# Design review: a nanobody against a DUF5991 domain-containing protein

Target, a DUF5991 domain-containing protein from Alloprevotella: MNKKKTLGFKVKDASWQGTYEYYLQASELPPVFVGYTLDIKRNSCIFEGNGQMVTFRILCAVKNESENELTLVYGRSLSEMNSLSQSLQRSPSLVKLYRHNGKYYLQSPCIVDKKGRANVKVACEKLKASN

Starting nanobody, numbered sequentially along the chain: EVQLLESGGGEVQPGGSLRLSCAASGFSISWSGISWYRQAPGKQREWVSIINRDGDTYYAESVKGRFTISRDNAKNTLYLQMSSLRAEDTAVYYCARPDFRRPSSSGSGFGNYWGQGTLVTVKP

Folding the sequences together gives this model.
């Protein structure tokens, strides 16, 4: 049963397309960041984390899409595997994207808020998609 | 597309003041950590100041107390108010924000989206 389920890589609603960003400032002087991006294009969803101990780039499969919520799961790694990317591979939800009144939020087991709480909704910014 | 456009550079006497502007498009300046950098002739580009998403500001020691970073979210514009200018402040000034998809190999920084820069010359 589980081995026969093949998820697609396309979102149905093109209004999801764009690049979504969230970051934390890990130090003040010099400024050091940990950044997360979710890049949704016509035929791909790529979730990427960079900075300090965070390094992954993952092509996502679409598990669920509703008007205001998109649930993405691990498809395959686009970079060298490490312990974080292996942990993310086993997660039932790699990243969720929410929208409400033109505002966007990310949630992922690997994203923490300013208080260090993991897997909570964090506000993010949507940039325009590249062509 | 992310674009940054600096303006307000010019010639100024030592001890003088100047205000630089950076007009941003393709993202909201209120959501991104955004910085000023400068590059003096023959030197490497150096970080000057940042205002982060929460509005906290930080400065390189060489400019602390003389420069003030600020932003106008309604105009989507970053500012650098410079005062007590010195000859060593002569440089091309750039605004920049990180591109979180371009980490450095060291993992301590990112490539940036850059503007074209604006020249500040402090006369001898």
């Amino acid at each position: 049963m589980n081995k026969k389920k093949t998820l697609g890589f396309k979102v149905k609603d093109a209004s999801w397309q764009g690049t979504y960003e969230y970051y934390l400032q890990a130090s003040e002087l010099p400024p050091v960041f940990v950044g997360y991006t979710l890049d949704i294009k016509r035929n791909s969803c790529i979730f990427e984390g960079n900075g300090q101990m965070v390094t992954f780039r993952i092509l996502c499969a679409v598990k669920n899409e509703s008007e205001n919520e998109l649930t993405l799961v691990y498809g395959r790694s686009l970079s060298e595997m490490n312990s974080l990317s292996q942990s993310l591979q086993r997660s039932p939800s790699l990243v969720k994207l929410y929208r409400h009144n033109g505002k966007y939020y990310l949630q992922s087991p690997c994203i923490v808020d300013k208080k260090g709480r993991a897997n909570v909704k964090v506000a993010c910014e949507k940039l325009k998609a590249s062509n | 597309e992310v674009q940054l456009l600096e303006s307000g550079g010019g010639e100024v006497q030592p001890g003088g003041s100047l205000r630089l502007s950076c007009a941003a498009s393709g993202f909201s300046i209120s959501w991104s950590g955004i910085s000023w950098y400068r590059q003096a002739p023959g030197k490497q580009r150096e970080w000057v100041s940042i205002i982060n998403r929460d509005g906290d500001t930080y400065y390189a020691e060489s400019v602390k107390g003389r420069f003030t970073i600020s932003r106008d979210n309604a105009k989507n514009t970053l500012y650098l108010q410079m005062s007590s200018l010195r000859a060593e402040d002569t440089a091309v000034y750039y605004c920049a924000r990180p591109d979180f998809r371009r980490p450095s190999s060291s993992g301590s920084g990112f490539g940036n989206y850059w503007g074209q820069g604006t020249l500040v010359t402090v006369k001898p």

All structures and binding effects described here, however plausible, are computed predictions rather than measurements.

## 1. Phe27Ile and Ser108Lys

The first design pairs Phe27Ile in CDR1 with Ser108Lys in CDR3. Binder Phe27 only grazes target Glu125 and Leu127, as Ser108 does target Val32. Predicted affinity decreases, and the starting nanobody remains the parent sequence. No reliable pose emerges, so contacts cannot explain the loss.

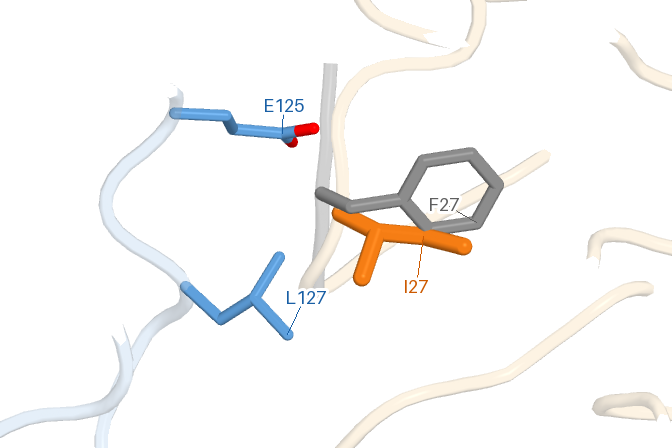
Phe27Ile near target Glu125 and Leu127, with the old side chain gray, the new one orange and target residues blue. Dashes in these pictures mark polar contacts in a single prediction; a bond that most other predictions lack is treated as absent in the text.

## 2. Gly33Ala

Gly33Ala adds a methyl group in CDR1, where the glycine backbone hydrogen-bonds to target Tyr23. The predicted effect is strongly positive, and this becomes the parent sequence. Ala33 keeps the bond and also rests against target Tyr23 and Phe33. The methyl probably fills a small hydrophobic gap beside these rings, and may also steady the backbone.

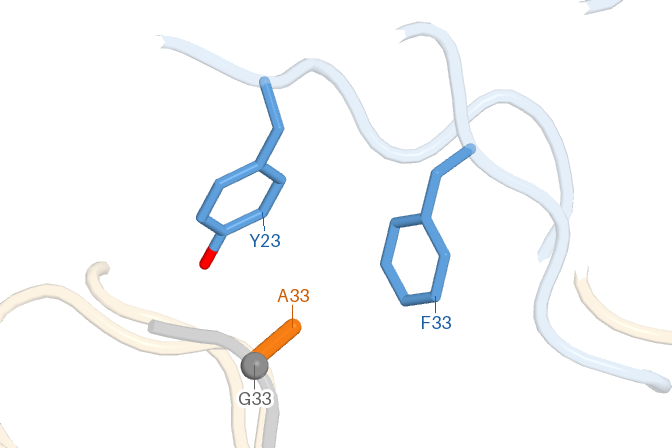
Gly33Ala beside target Tyr23 and Phe33.

## 3. Arg101Tyr

Arg101Tyr replaces a CDR3 arginine that lies against target Thr19 and Thr37, forms a salt bridge with Asp39 and hydrogen-bonds to Ser130. Predicted affinity decreases sharply, and the mutation is dropped. The variant has no dependable pose, but a rigid, neutral ring plausibly suits this polar patch less than a long, flexible cation.

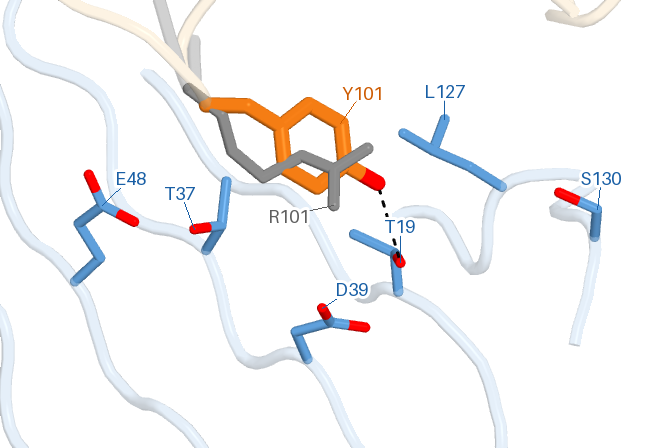
Arg101Tyr among target residues including Thr19, Thr37, Asp39 and Ser130.

## 4. Trp31Met, Ile50Leu and Ser108Pro

Trp31Met, Ile50Leu and Ser108Pro alter one residue in each CDR. Trp31 contacts target Ala123 and Glu125, Ile50 meets target Pro31 and Phe33, and Ser108 now lies against target Phe33, sharing a backbone hydrogen bond.

The design is expected to be a stronger binder, and all three mutations carry forward. Met31 keeps its predecessor's contacts and adds target Cys124, Leu50 retains the same partners, and Pro108 gives up target Phe33 for Val32. Better hydrophobic fit may outweigh the lost bond, though no single mutation can be credited.

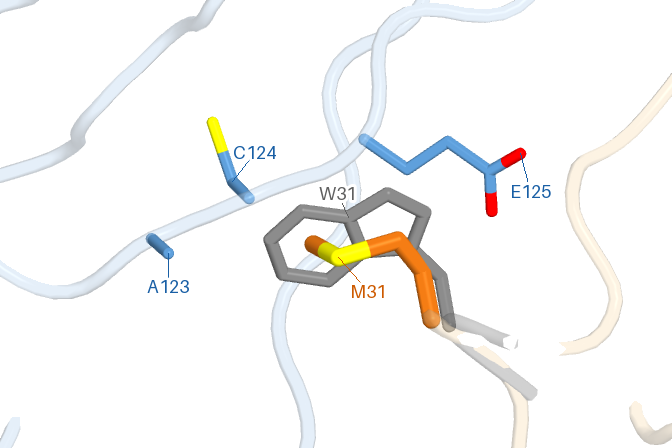
Trp31Met beside target Ala123, Cys124 and Glu125.

## 5. Met31Trp, Ser32Pro and Ala33Gly

Met31Trp, Ser32Pro and Ala33Gly rewrite a stretch of CDR1. Met31 covers target Ala123 to Glu125, Ser32 skims target Tyr23 and Glu125, and Ala33 meets target Tyr23 and Phe33.

The predicted effect is strongly negative, so the parent sequence stands. Trp31 reaches further, to target Glu21, Tyr22 and Tyr23, but Pro32 makes little contact and Gly33 keeps only its backbone bond. Given design 2, losing the methyl is a likely cause, and proline may also strain the loop.

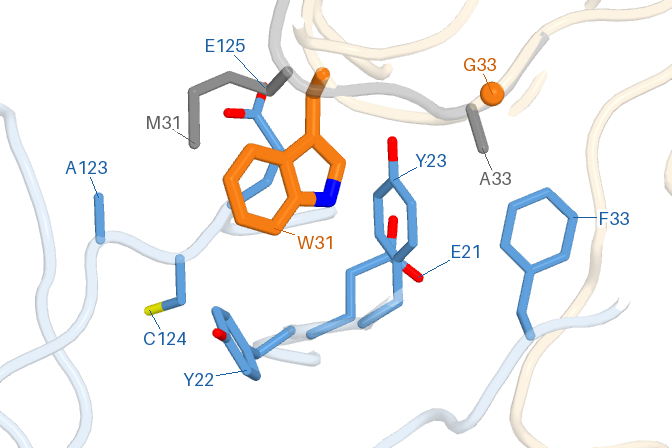
Met31Trp and Ala33Gly with target Glu21 to Tyr23, Phe33 and Ala123 to Glu125.

## 6. Phe100Tyr

Phe100Tyr adds a hydroxyl in CDR3. Phe100 sits against target Glu21, Tyr23, Phe33 and Gly35, and its backbone hydrogen-bonds to target Asn50. Predicted affinity is essentially unchanged, and the parent sequence is kept. Tyr100 preserves everything except the Glu21 contact, suggesting that the ring does the work and the hydroxyl adds little.

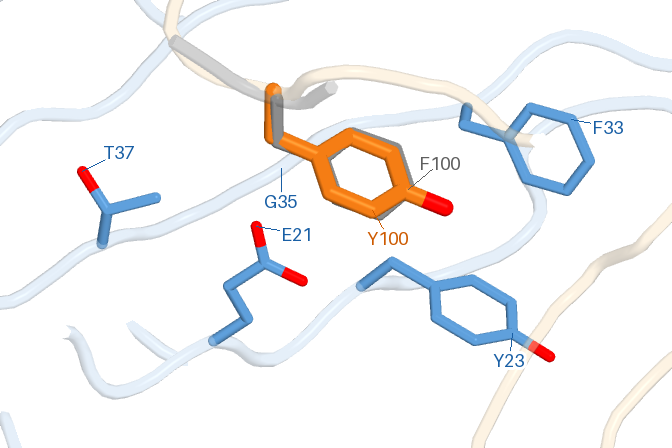
Phe100Tyr with target Glu21, Tyr23, Phe33, Gly35 and Thr37.

## 7. Tyr58Lys and Pro103Ser

Tyr58Lys replaces a CDR2 ring lying on target Gln25 and Glu28, while Pro103Ser replaces a CDR3 proline touching target Asn50. This is expected to be a much weaker binder and is set aside.

Lys58 gains a salt bridge to Glu28 but leaves Gln25, and Ser103 hardly reaches Asn50. Binder Phe110 also loses target Phe33. The new charge pair apparently cannot offset poorer packing and perhaps a looser CDR3.

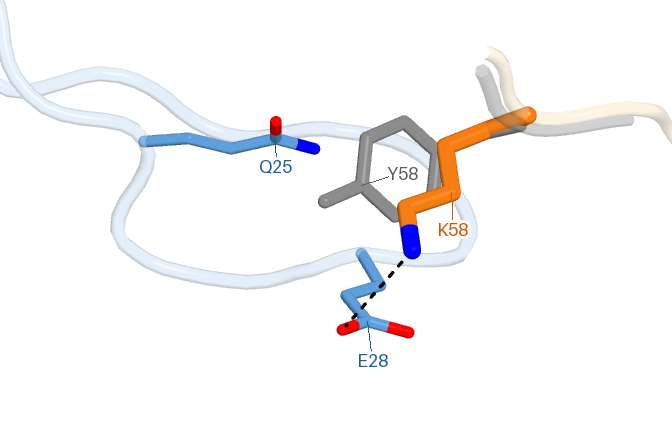
Tyr58Lys beside target Gln25 and Glu28.

## 8. Phe27Trp and Arg97His

Phe27Trp enlarges a residue in marginal contact with target Glu125 and Leu127. Arg97His replaces a CDR3 arginine that forms salt bridges with target Glu21 and Glu125. A large decrease in predicted affinity leaves the parent sequence in place. The complex cannot be modelled with confidence. Histidine, shorter and mostly neutral, probably cannot bridge both glutamates, although the bulky tryptophan may contribute.

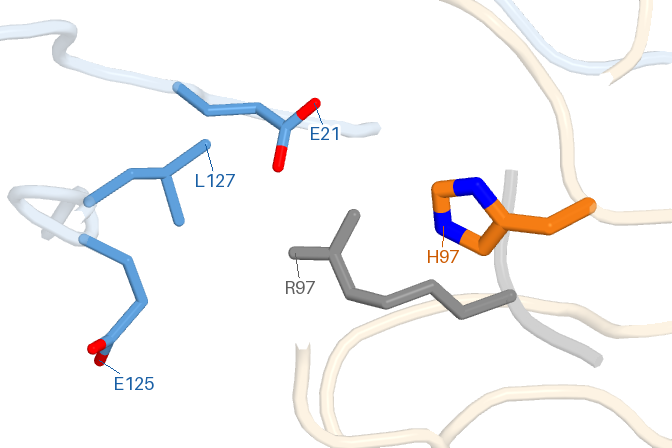
Arg97His near target Glu21, Glu125 and Leu127.

## 9. Phe100Asn

Phe100Asn puts a small amide in place of the ring that contacts target Glu21, Tyr23, Phe33 and Gly35. The predicted effect is strongly negative, and Phe100 stays.

Asn100 hydrogen-bonds to target Tyr23, Thr37 and Asn50 but loses Glu21 and Phe33, while binder Arg53 loses its bonds to Tyr23. Burying an aromatic ring here seems worth more than new hydrogen bonds, which must compete with water.

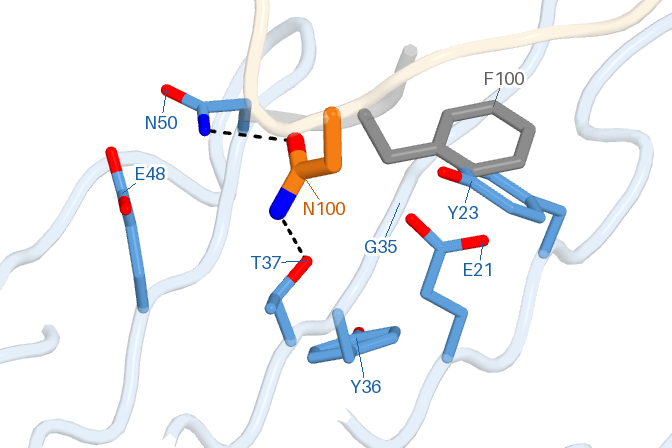
Phe100Asn among target residues including Tyr23, Gly35, Thr37 and Asn50.

## 10. Ser32Met and Tyr58Thr

Ser32Met lengthens a residue that just brushes target Tyr23 and Glu125, and Tyr58Thr removes the ring lying on target Gln25 and Glu28. The predicted effect is about neutral, and neither mutation is adopted. Met32 settles against Tyr23, while Thr58 keeps only Glu28. A gain may cancel a loss, or both mutations may simply be tolerated.

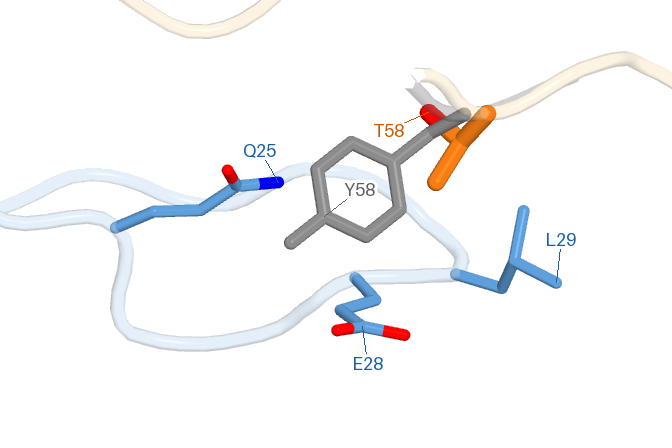
Tyr58Thr near target Gln25, Glu28 and Leu29.

## 11. Ser32Gly, Tyr58Phe and Pro103Gly

Ser32Gly, Tyr58Phe and Pro103Gly each trim a side chain. Ser32 lightly touches target Tyr23 and Glu125, Tyr58 contacts target Gln25 and Glu28, and Pro103 meets target Asn50. Predicted affinity decreases, so the parent sequence is retained.

Phe58 keeps both partners, but Gly32 only grazes Tyr23 and Gly103 makes no lasting contact. Binder Ala33 loses its bond to Tyr23, and Arg101 its salt bridge. The glycines may make both loops too flexible.

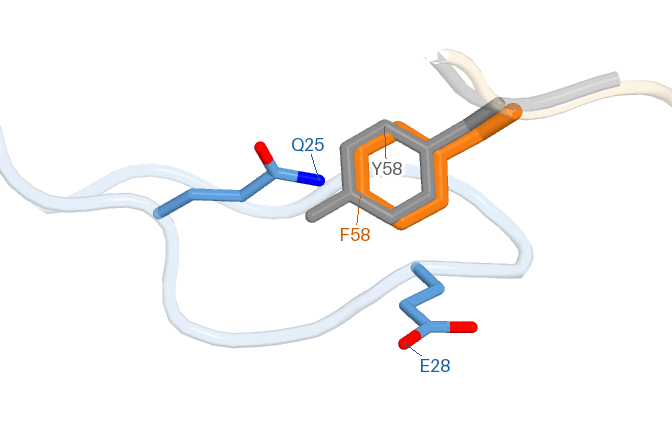
Tyr58Phe beside target Gln25 and Glu28.

## 12. Ser32Phe and Arg53Leu

Ser32Phe adds bulk where serine skims target Tyr23 and Glu125. Arg53Leu replaces a CDR2 arginine that both lies against and hydrogen-bonds to target Tyr22 and Tyr23. The design is expected to be a far weaker binder and is discarded. Without a trustworthy pose the cause is uncertain: leucine lacks arginine's reach and side-chain hydrogen bonds, and phenylalanine might crowd Tyr23.

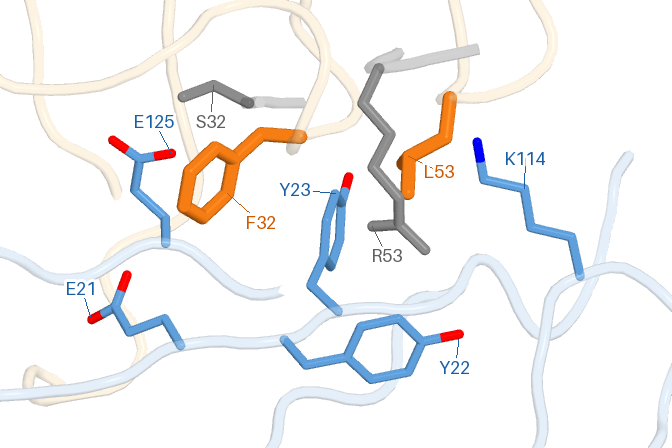
Arg53Leu and Ser32Phe with target Glu21, Tyr22, Tyr23, Lys114 and Glu125.

## 13. Ala33Phe, Leu50Val and Arg53Met

This design combines Ala33Phe, Leu50Val and Arg53Met. Ala33 contacts target Tyr23 and Phe33, Leu50 target Pro31 and Phe33, and Arg53 target Tyr22 and Tyr23. Predicted affinity decreases steeply, and none is kept.

No convincing pose is found. Phenylalanine probably overfills the space that suits a methyl, but the shorter valine or the loss of arginine's polar head could also be responsible.

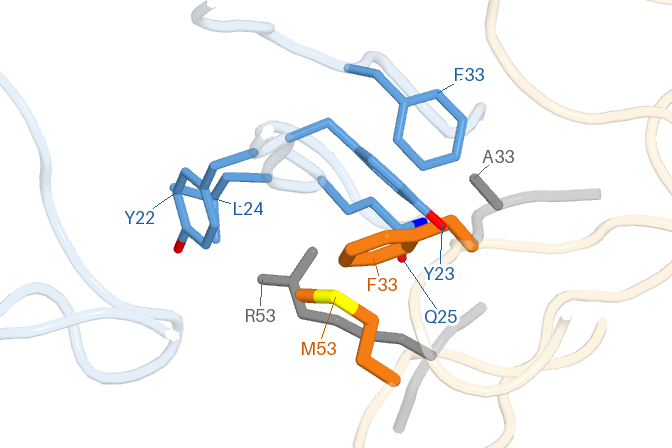
Ala33Phe and Arg53Met with target Tyr22 to Gln25 and Phe33.

## 14. Phe27Val and Pro108Asn

Phe27Val shrinks a residue that scarcely meets target Glu125 and Leu127, and Pro108Asn replaces a proline resting on target Val32. The predicted effect is positive, and both mutations enter the parent sequence.

Val27 fits against Leu127, while Asn108 contacts target Phe33 and pairs with its backbone. Binder Phe110 gains target Val34, although the Phe100 bond to target Asn50 and the Arg101 salt bridge to target Asp39 disappear. Restoring the backbone NH that proline lacks may favor pairing with the target strand, but the two mutations' contributions cannot be separated.

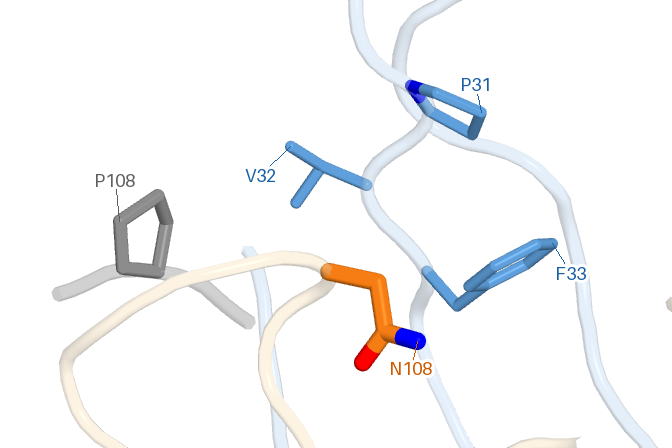
Pro108Asn near target Pro31, Val32 and Phe33, with the old binder laid onto the new pose.

## 15. Ser32Gly, Tyr58Val and Phe100Pro

Ser32Gly, Tyr58Val and Phe100Pro span all three CDRs. Ser32 brushes target Tyr23 and Glu125, Tyr58 touches target Gln25 and Glu28, and Phe100 covers target Glu21, Tyr23, Phe33 and Gly35.

A much weaker binder is expected, and the parent sequence stays. The pose is unresolved. Losing the ring at binder position 100 is the likeliest cause in light of design 9, though the other mutations may add to it.

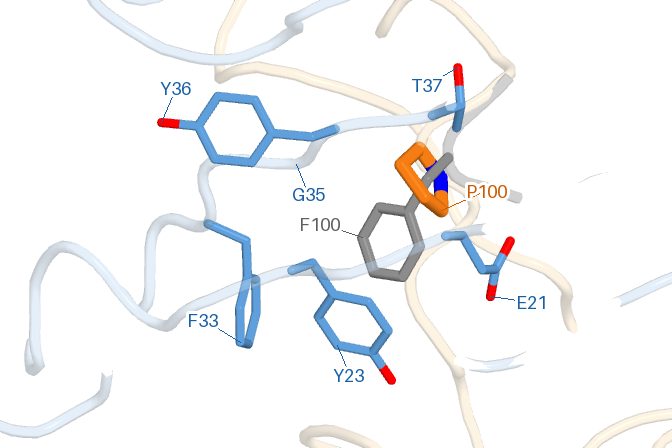
Phe100Pro among target residues including Glu21, Tyr23, Phe33 and Gly35.

## 16. Gly26Phe, Arg101Thr and Asn108Trp

Gly26Phe in CDR1 accompanies Arg101Thr and Asn108Trp. Gly26 grazes target Leu127, Arg101 lies along target Thr19, Thr37 and Ser130, and Asn108 pairs with target Phe33. The predicted effect is strongly negative, and the design is not carried forward.

Phe26 reaches target Lys128, but Thr101 keeps only Thr37, and Trp108 loses the backbone pairing and merely brushes target Val32. The CDR3 losses probably outweigh the peripheral gain.

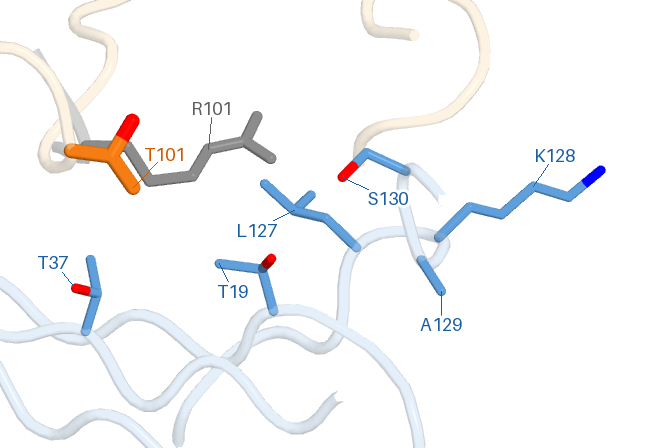
Arg101Thr with target Thr19, Thr37 and Leu127 to Ser130.

## Resulting sequence and target preferences

Design 14 is the best overall and is expected to be a far stronger binder than the starting nanobody. It differs from the start by Phe27Val, Trp31Met, Gly33Ala, Ile50Leu and Ser108Asn.

Final sequence: EVQLLESGGGEVQPGGSLRLSCAASGVSISMSAISWYRQAPGKQREWVSLINRDGDTYYAESVKGRFTISRDNAKNTLYLQMSSLRAEDTAVYYCARPDFRRPSSSGNGFGNYWGQGTLVTVKP

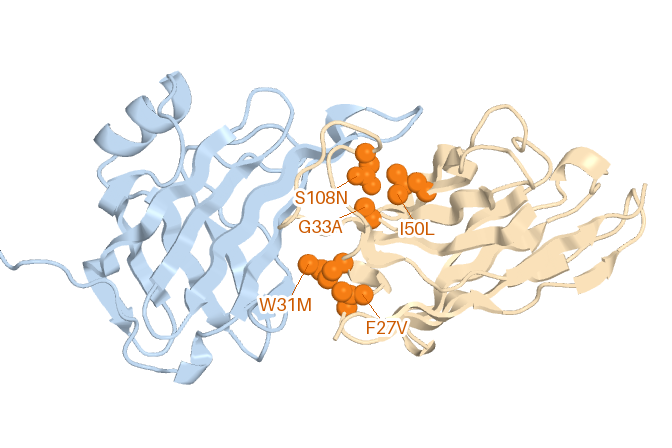
The whole final complex, with the target pale blue, the binder pale orange and side chains that differ from the start as orange spheres.

The predictions favor a binder that fits closely around target Tyr23 and Phe33. Single mutations give the clearest guidance: alanine over glycine at binder position 33, phenylalanine or tyrosine over asparagine at 100, and arginine over tyrosine at 101. Because design 14 improves without the Arg101 salt bridge, that residue's length and flexibility may matter as much as its charge.

Evidence from combined mutations is less direct. It favors keeping binder Arg53 against target Tyr22 and Tyr23, Arg97 between target Glu21 and Glu125, and Pro103 beside target Asn50. It also supports moderate hydrophobic side chains at binder positions 27, 31 and 50, and a compact residue at 108, perhaps best one able to pair with the target backbone. Positions 32 and 58 appear to allow some variation.

The predictions disfavor replacing the interface arginines, removing the ring at 100, adding loop glycines, and probably placing large side chains at 33 or 108. Extra hydrogen bonds or a new salt bridge do not rescue predicted affinity in the designs that give up packing around the target's aromatic residues.